Client: A phenylalanine on a helix of isochorismatase marks the site my nanobody faces, with a leucine, a methionine and a serine nearby.

The target sequence is: MSQGKLIYDIADFYAEIAAILRITTEELAEFESPQEAGVDSVRLLTLSEKWRKRGIDVSFMELAERPGFTAWWELLSARMPVTECEHP

The starting nanobody is: QVQLVESGGGLVQAGGSLRLSCAASGYVSDNDDYGWFRQAPGKEREGVAAMLTAIGKLLYADSVKGRFTISRDKGKNTVYLQMDSLKPEDTATYYCAAIINFGGPGGEMQWGQGTQVTVSS

Modelled complex:
């Protein structure tokens, strides 16, 4: 029985970026952008592939052209699958 | 800082071919990553092709796979986009960009001025 998180939220987003950089989310928060924090082309490609496997259809190039954490989160949020378990 | 100048755009019939060129000057590294992007009127800009130079990987949008090829002539600091089997939906302004090495300050794309490609039916 596979356990899955029903909602991928902004905390999950920061945690995933911090993990690929091998730093804590506290350390990540000190940077203004993923690029400043050290997300290079290889890490960016890996992140994009991980997000696509979750059903969040974002590409390397879409992320590369967007500055900053906020723009990345906005893109991911717009591409998330609708869940039947969400309530108003 | 890198200056990028695109050329090679024009009017072509559907099924035809064009080759776009992107001349890079200024502070240029052999390890820089490059991409081609396009924007049609009334649409968001989209990525078309990328060259991840350090790992030797080429990426393409699904809509252009098998038809477009990105390449580089390091001796001339020039990146190319060979576009074959062109369709009217490929009509757009095409931009070359240096895909910023994201380990550095600023973290922004460097863009050219763009070159127009028009594909008629």
């Amino acid at each position: 029985m596979s356990q899955g998180k029903l909602i991928y939220d902004i905390a999950d987003f920061y945690a995933e970026i911090a993990a690929i950089l091998r730093i804590t989310t506290e350390e990540l928060a000190e940077f203004e952008s993923p690029q400043e924090a050290g997300v290079d082309s290889v890490r960016l490609l890996t992140l994009s592939e991980k997000w696509r496997k979750r059903g969040i259809d974002v590409s390397f190039m879409e992320l590369a052209e967007r500055p900053g954490f906020t723009a990345w989160w906005e893109l991911l949020s717009a591409r998330m699958p609708v869940t039947e378990c969400e309530h108003p | 800082q890198v200056q990028l100048v695109e050329s090679g755009g024009g009017l072509v019939q559907a099924g035809g071919s064009l080759r776009l060129s992107c001349a890079a000057s200024g502070y240029v590294s052999d390890n820089d990553d490059y991409g081609w992007f396009r924007q049609a009127p009334g649409k968001e800009r989209e990525g078309v092709a990328a060259m991840l130079t350090a790992i030797g990987k080429l990426l393409y949008a699904d809509s252009v796979k098998g038809r477009f090829t990105i390449s580089r002539d390091k001796g001339k600091n020039t990146v190319y986009l060979q576009m074959d089997s062109l369709k009217p939906e490929d009509t757009a302004t095409y931009y070359c960009a240096a895909i910023i090495n994201f380990g550095g300050p600023g973290g922004e794309m460097q863009w050219g001025q763009g070159t127009q490609v028009t594909v008629s039916s």

How do they meet?

Consultant: All structures and binding outcomes here are computed predictions, not laboratory measurements. Numbering runs sequentially along each chain, with no antibody scheme. Binder Leu52, Leu59 and Ile99 lie against that phenylalanine, target Phe60, while binder Leu52, Lys57 and Leu59 cover target Leu45. Binder Asp33 hydrogen-bonds to target Ser41, and the framework meets target Met61 and Glu65. Each design is made from, and compared with, the best so far, called the template.

Client: Is L52R with I55V and G103N harmful or helpful to the complex?

Consultant: Harmful, by prediction, so the template stays. The mutations replace binder Leu52, which rests on target Leu45 and Phe60, and binder Ile55 and Gly103, which graze target Val42 and Gln35 respectively. No reliable pose emerges, perhaps because charged arginine suits a greasy patch poorly.

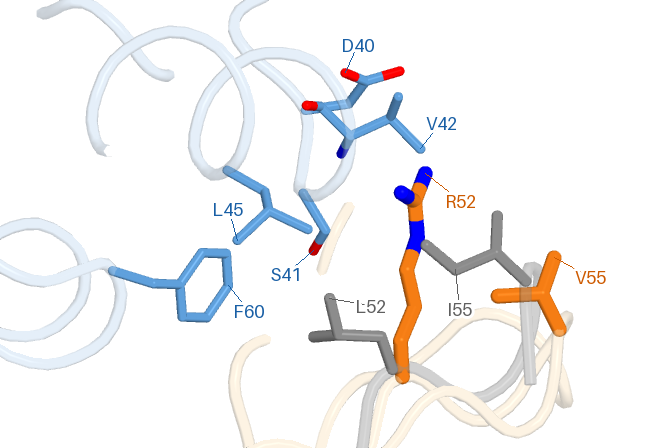
L52R and I55V are overlaid on the template's pose, with old side chains gray, new ones orange, and target residues including Val42, Leu45 and Phe60 blue. Each close-up shows one of several predicted models, with close polar atoms joined by dashes; the text follows the consensus of the predictions, so the two can differ.

Client: Would F102N with G107L disrupt binding?

Consultant: No, predicted binding improves greatly, and this becomes the template. In CDR3, position 102 has no stable contact either way, while Leu107 brushes target Gln35, Val39, Ser41 and Leu44, where glycine reaches only Gln35. The pose shifts: binder Ala50 meets target Phe60, binder Pro105 meets target Glu36, and binder Asn101 hydrogen-bonds to the backbone of target Ser41. Leucine may help seat the loop, though neither mutation is isolated.

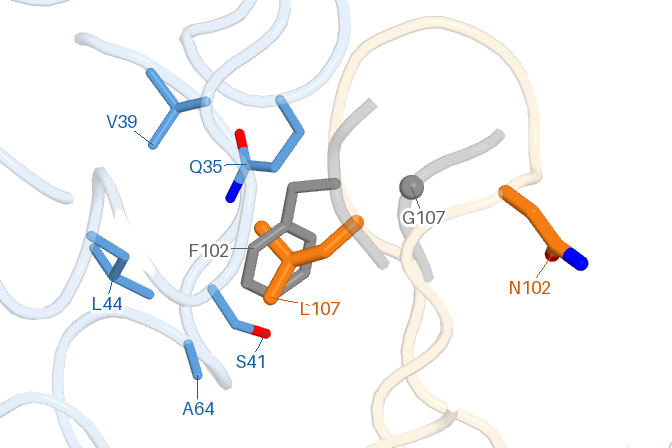
G107L and F102N appear with the old binder overlaid on the new pose, near target Gln35, Val39, Ser41 and Leu44.

Client: I99L with N101P would impair recognition of the target. True?

Consultant: True, predicted recognition suffers badly. In the template's CDR3, Ile99 contacts target Phe60, and Asn101 hydrogen-bonds to target Ser41, including its backbone. The variant cannot be placed with confidence. Proline cannot donate hydrogen bonds and constrains the loop, which may contribute.

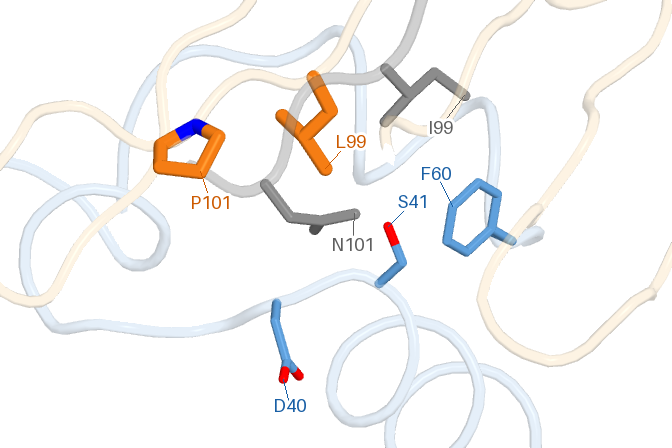
I99L and N101P are shown with target Asp40, Ser41 and Phe60.

Client: Is combining N102H, L107G and M109F deleterious to binding?

Consultant: Yes, strongly so in the prediction, with no dependable pose. Binder Asn102 has no lasting contact to lose. However, glycine at 107 removes the side chain brushing target Val39 and Leu44, and a rigid ring may fit poorly where binder Met109 meets target Ala64.

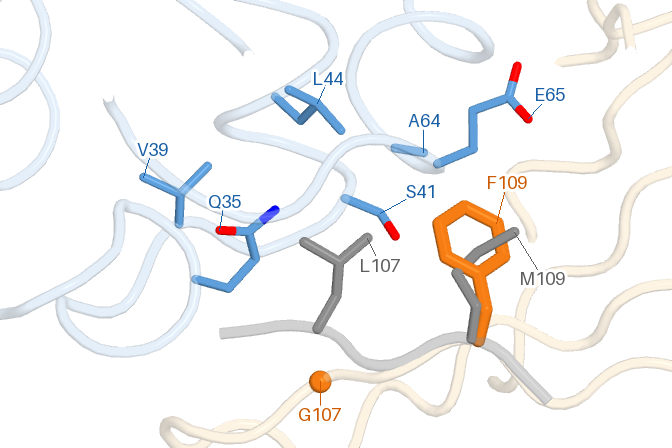
L107G and M109F are overlaid on the template's pose near target Val39, Leu44 and Ala64.

Client: Should I consider I55F with L59P a downgrade from the template?

Consultant: Yes, a large predicted downgrade. In CDR2, Ile55 skims target Val42 and Leu45, while Leu59 presses against target Leu45 and Phe60. The new contacts are uncertain, but proline could both remove that packing and distort the binder's strand.

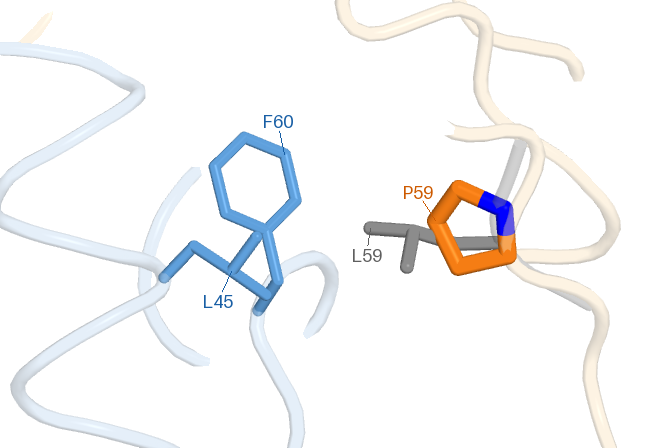
L59P is overlaid on the template's pose beside target Leu45 and Phe60.

Client: Is A54K with E108R something I'd regret ordering?

Consultant: No, predicted binding improves, and both mutations join the template. Neither position 54 in CDR2 nor 108 in CDR3 holds a steady contact before or after. Binder Leu107 gains a backbone-to-backbone hydrogen bond with target Val39, but the contacts do not explain how.

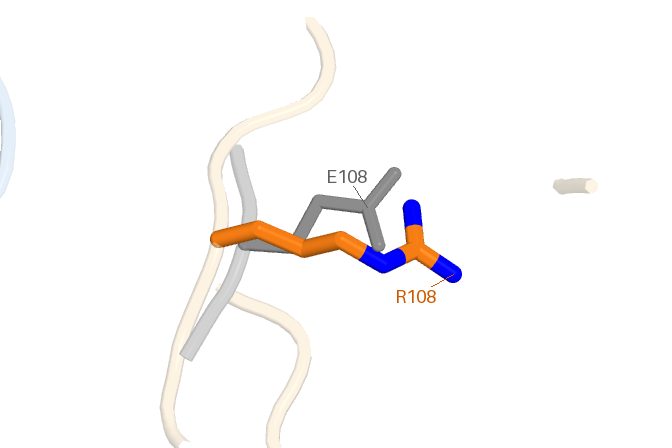
E108R is shown with no target residue close enough to draw.

Client: Does L52A with G106L help or harm the complex?

Consultant: It is predicted to harm it severely, leaving no trustworthy pose. Alanine probably cannot reach target Leu45 and Phe60 as binder Leu52 does. In CDR3, Gly106 pairs its backbone with that of target Gln35, a close approach that a side chain might obstruct.

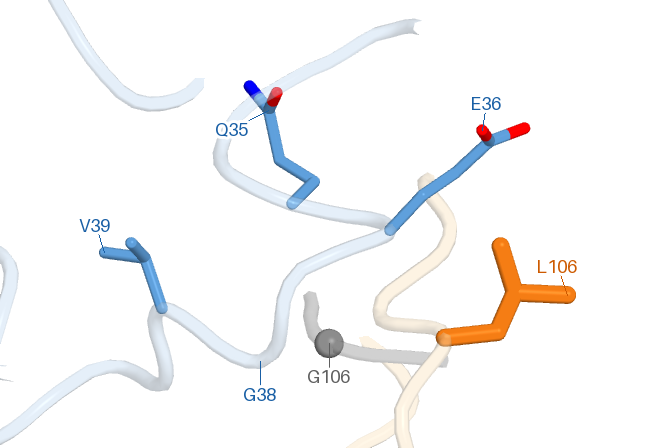
G106L is shown with target Gln35, Glu36, Gly38 and Val39.

Client: Would L52H with G106S disrupt binding?

Consultant: Yes, modelled binding is heavily disrupted. The same packing and backbone bond are at stake, and no clear arrangement replaces them. Histidine may be too polar for target Leu45 and Phe60, and even serine may restrict a turn that glycine allows.

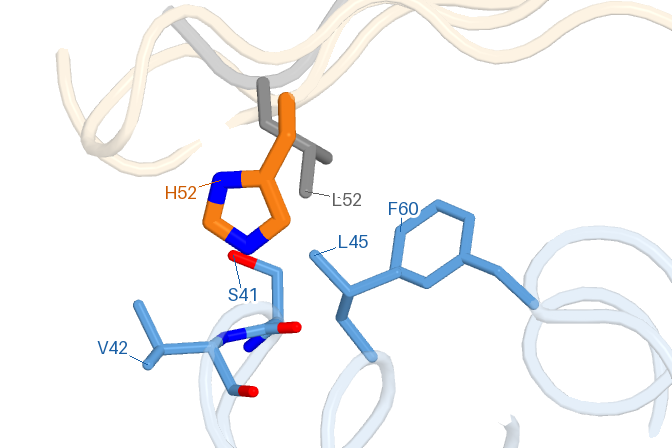
L52H is shown with target Ser41, Val42, Leu45 and Phe60.

Client: Together, I99V, N101K and G106Y would impair recognition. True?

Consultant: True, the predicted loss is large and the pose unresolved. These CDR3 positions normally contact target Phe60, Ser41 and Gln35 respectively. Valine has less reach, lysine lacks asparagine's amide, and tyrosine adds bulk, so any of them could be responsible.

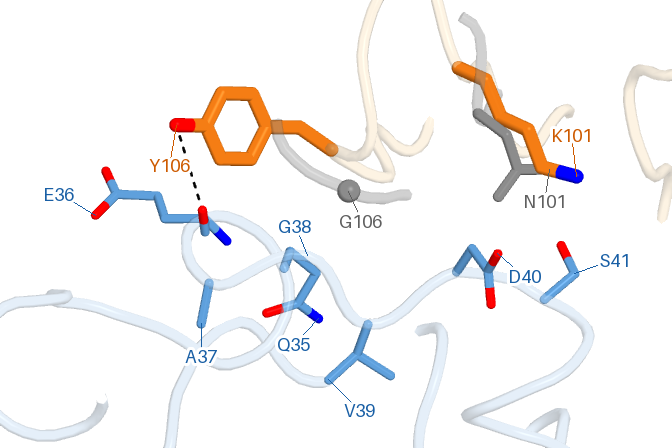
G106Y and N101K are shown along the target stretch from Gln35 to Ser41.

Client: Is V28I with N102F deleterious?

Consultant: No, it is predicted to be advantageous and becomes the template. Neither position 28 in CDR1 nor 102 in CDR3 steadily touches the target in either form, and binder Ala50 loses contact with target Phe60, so the contacts leave the gain unexplained. The return of binder Phe102 suggests that its earlier removal was not what helped.

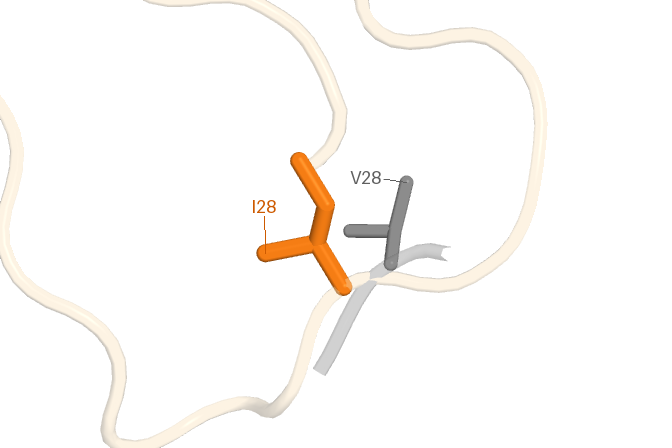
V28I is shown with no target residue within drawing range.

Client: Would L52Y with K57Y count as a downgrade?

Consultant: Yes, a steep one by prediction, without a credible pose. Binder Lys57 forms a salt bridge with target Glu49, which tyrosine cannot preserve. Replacing binder Leu52 also brings a hydroxyl toward target Leu45 and Phe60, where it may lack a partner.

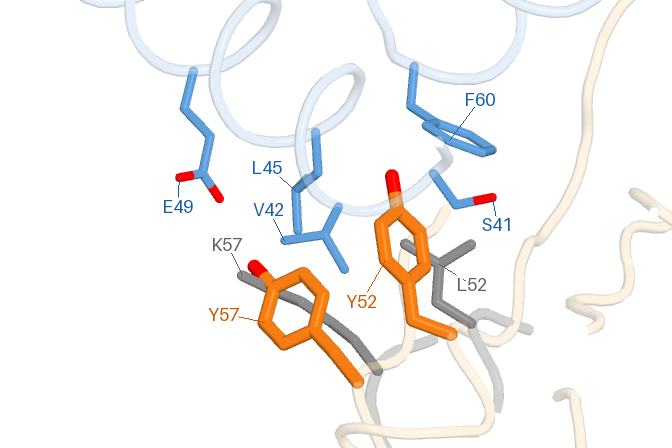
L52Y and K57Y are shown with target Leu45, Glu49 and Phe60.

Client: Would I regret ordering L59N with I99Y?

Consultant: Probably, as expected binding is much worse. Binder Leu59 and Ile99 both lean on target Phe60, and the variant finds no convincing placement. Asparagine may be too polar for that ring, and tyrosine too large for the space beside it.

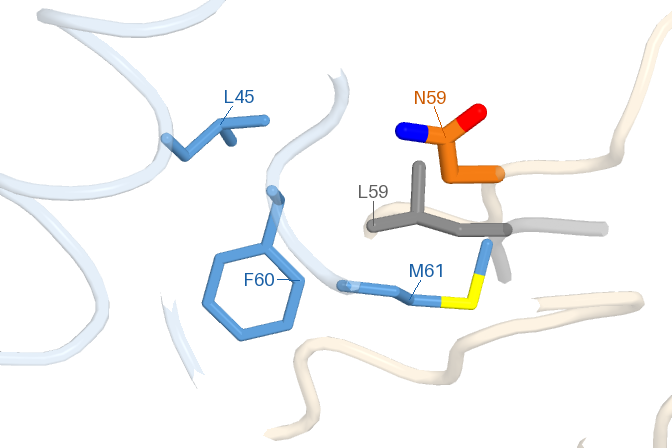
L59N is shown with target Leu45, Phe60 and Met61.

Client: Is D33G with I99F and G106Y harmful or helpful?

Consultant: Very harmful, as modelled. Binder Phe99 keeps target Phe60 and adds Ala64, but binder Gly33 loses the hydrogen bond to target Ser41. Binder Tyr106 lies against target Gln35 and Glu36 in place of the backbone bond. Binder Lys57 also loses its salt bridge, Asn101 its bond to the target's Ser41 backbone, and Pro105 its contact with target Glu36. The added packing apparently cannot offset these losses.

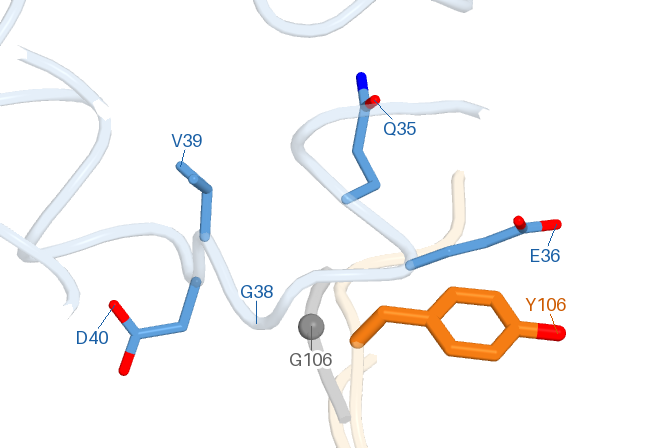
G106Y is shown with target Gln35, Glu36 and Gly38.

Client: Would K54M with L59W disrupt binding?

Consultant: Yes, predicted binding falls sharply. Binder position 54 remains without stable contact, while Trp59 spreads from target Phe60 onto Ser59 and Met61. Binder Ala50 and Ile55 gain packing on target Phe60 and Val42 respectively. However, binder Ile99 leaves Phe60, and binder Pro105 and Gly106 release target Glu36 and Gln35. The large ring may favor CDR2 contact at the expense of CDR3.

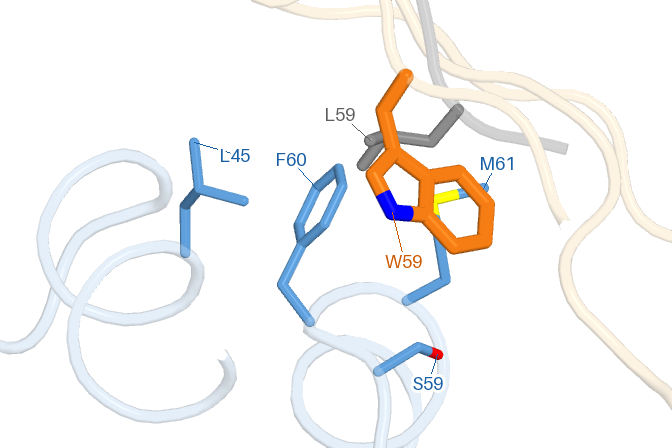
L59W is shown with target Leu45, Ser59, Phe60 and Met61.

Client: L52F, P105G and L107M would impair recognition. True?

Consultant: Not true; predicted recognition improves, and this becomes the template. Binder Phe52 retains target Leu45 and Phe60 and adds Ser41. Binder Met107 keeps target Gln35, Asp40 and Leu44 and adds Ser41 and Ala64, without the Val39 backbone bond. Binder Gly105 trades target Glu36 for light touches on Gly38 and Arg43. The backbone bond of binder Gly106 moves from target Gln35 to Gly38, and binder Ala50 regains target Phe60. A more flexible loop and fuller hydrophobic packing may both contribute.

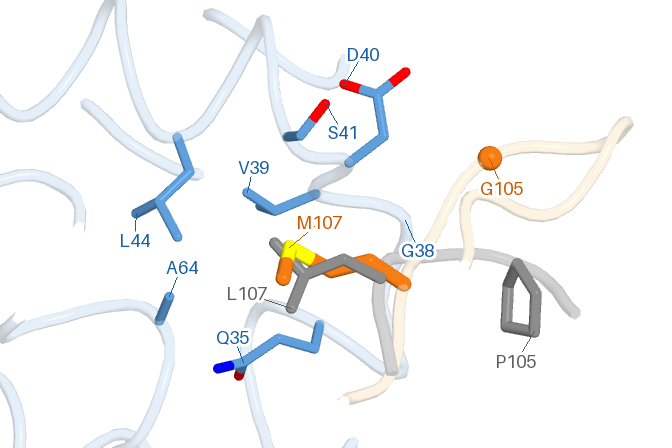
L107M and P105G are shown with target Gln35, Gly38, Asp40, Ser41, Leu44 and Ala64.

Client: Is I55V with L59W and N101S deleterious?

Consultant: Yes, the prediction is far poorer, with no settled pose. Binder Ile55 only grazes target Val42 and Leu45, but binder Leu59 rests on target Phe60 and binder Asn101 bonds to target Ser41. Tryptophan may crowd the interface, and serine may be too short to replace asparagine.

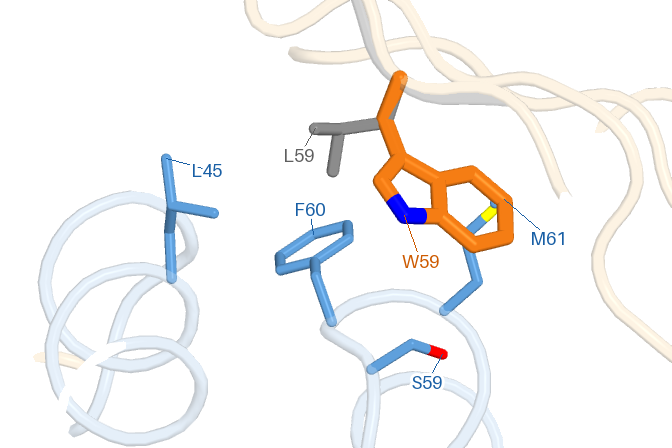
L59W is overlaid on the template's pose near target Leu45, Ser59, Phe60 and Met61.

Client: Should F52M with G106N be considered a downgrade?

Consultant: Yes, a major predicted downgrade. Binder Met52 keeps target Ser41, Leu45 and Phe60 and adds Val42, though binder Lys57 slips off Leu45. Binder Asn106 loses the backbone bond to target Gly38 and merely skims Gln35 and Glu36. Losing glycine looks the likelier cause, but the mutations are not separated.

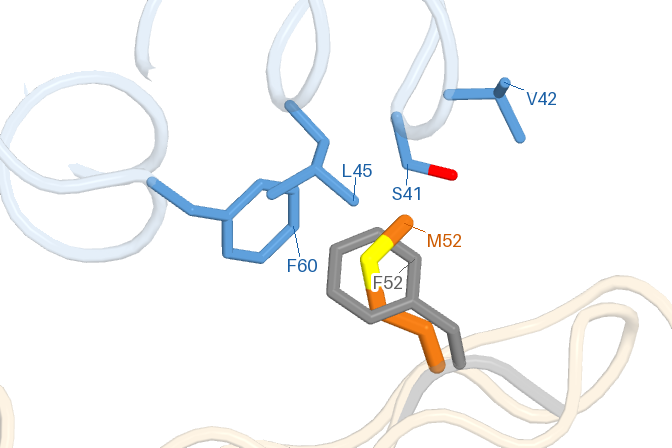
F52M is shown with target Ser41, Val42, Leu45 and Phe60.

Client: Is A50V with I99R an order I'd regret?

Consultant: Probably; computed binding is far worse and the placement unreliable. Binder Ala50 sits against target Phe60 and Met61, and binder Ile99 against Phe60. Valine may overfill the space, while arginine brings charge to a hydrophobic contact. The template stays.

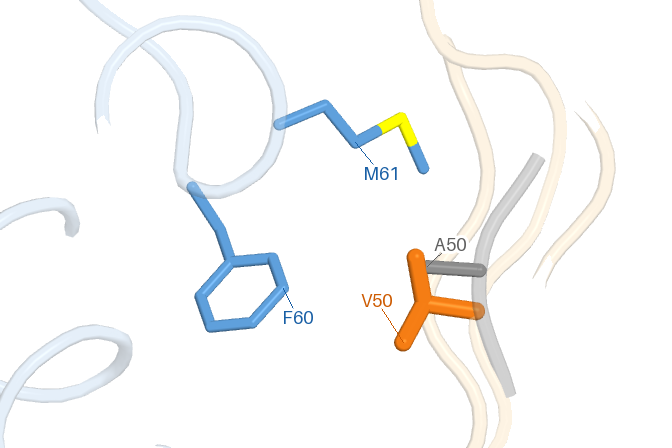
A50V is shown with target Phe60 and Met61.

Client: Which design is best overall?

Consultant: The template that adds L52F, P105G and L107M. Relative to the start, it carries V28I, L52F, A54K, P105G, G107M and E108R. It is predicted to bind far better, with a confidently modelled interface.

Its sequence is: QVQLVESGGGLVQAGGSLRLSCAASGYISDNDDYGWFRQAPGKEREGVAAMFTKIGKLLYADSVKGRFTISRDKGKNTVYLQMDSLKPEDTATYYCAAIINFGGGGMRMQWGQGTQVTVSS

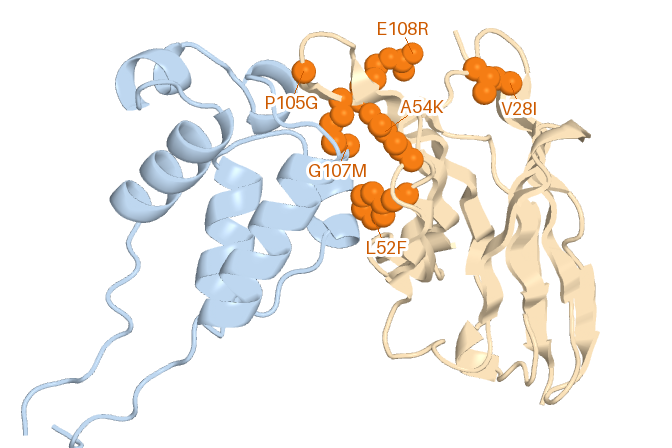
The whole final complex shows the target in pale blue, the binder in pale orange, and side chains that differ from the start as orange spheres.

Client: What does this target want from a binder?

Consultant: The predictions favor fitted hydrophobic cover for target Phe60 and Leu45: a small Ala50, an aromatic Phe52, and aliphatic Leu59 and Ile99 on the binder. They favor hydrogen bonds to target Ser41 from binder Asp33 and Asn101. In CDR3, they favor Gly106 for backbone pairing, and a long hydrophobic side chain at 107 that joins Met109 against target Ala64. Around this core, binder Phe37 and Trp111 rest against target Glu65, and binder Lys57, Arg45 and Glu44 form salt bridges with target Glu49, Glu65 and Arg66 respectively.

Because the mutations come in groups, single-position lessons remain inferences. Still, the predictions disfavor polar or tiny residues at binder position 52, tryptophan, proline or asparagine at 59, and replacing binder Ile99, Asn101 or Gly106, even when a larger side chain offers more contact.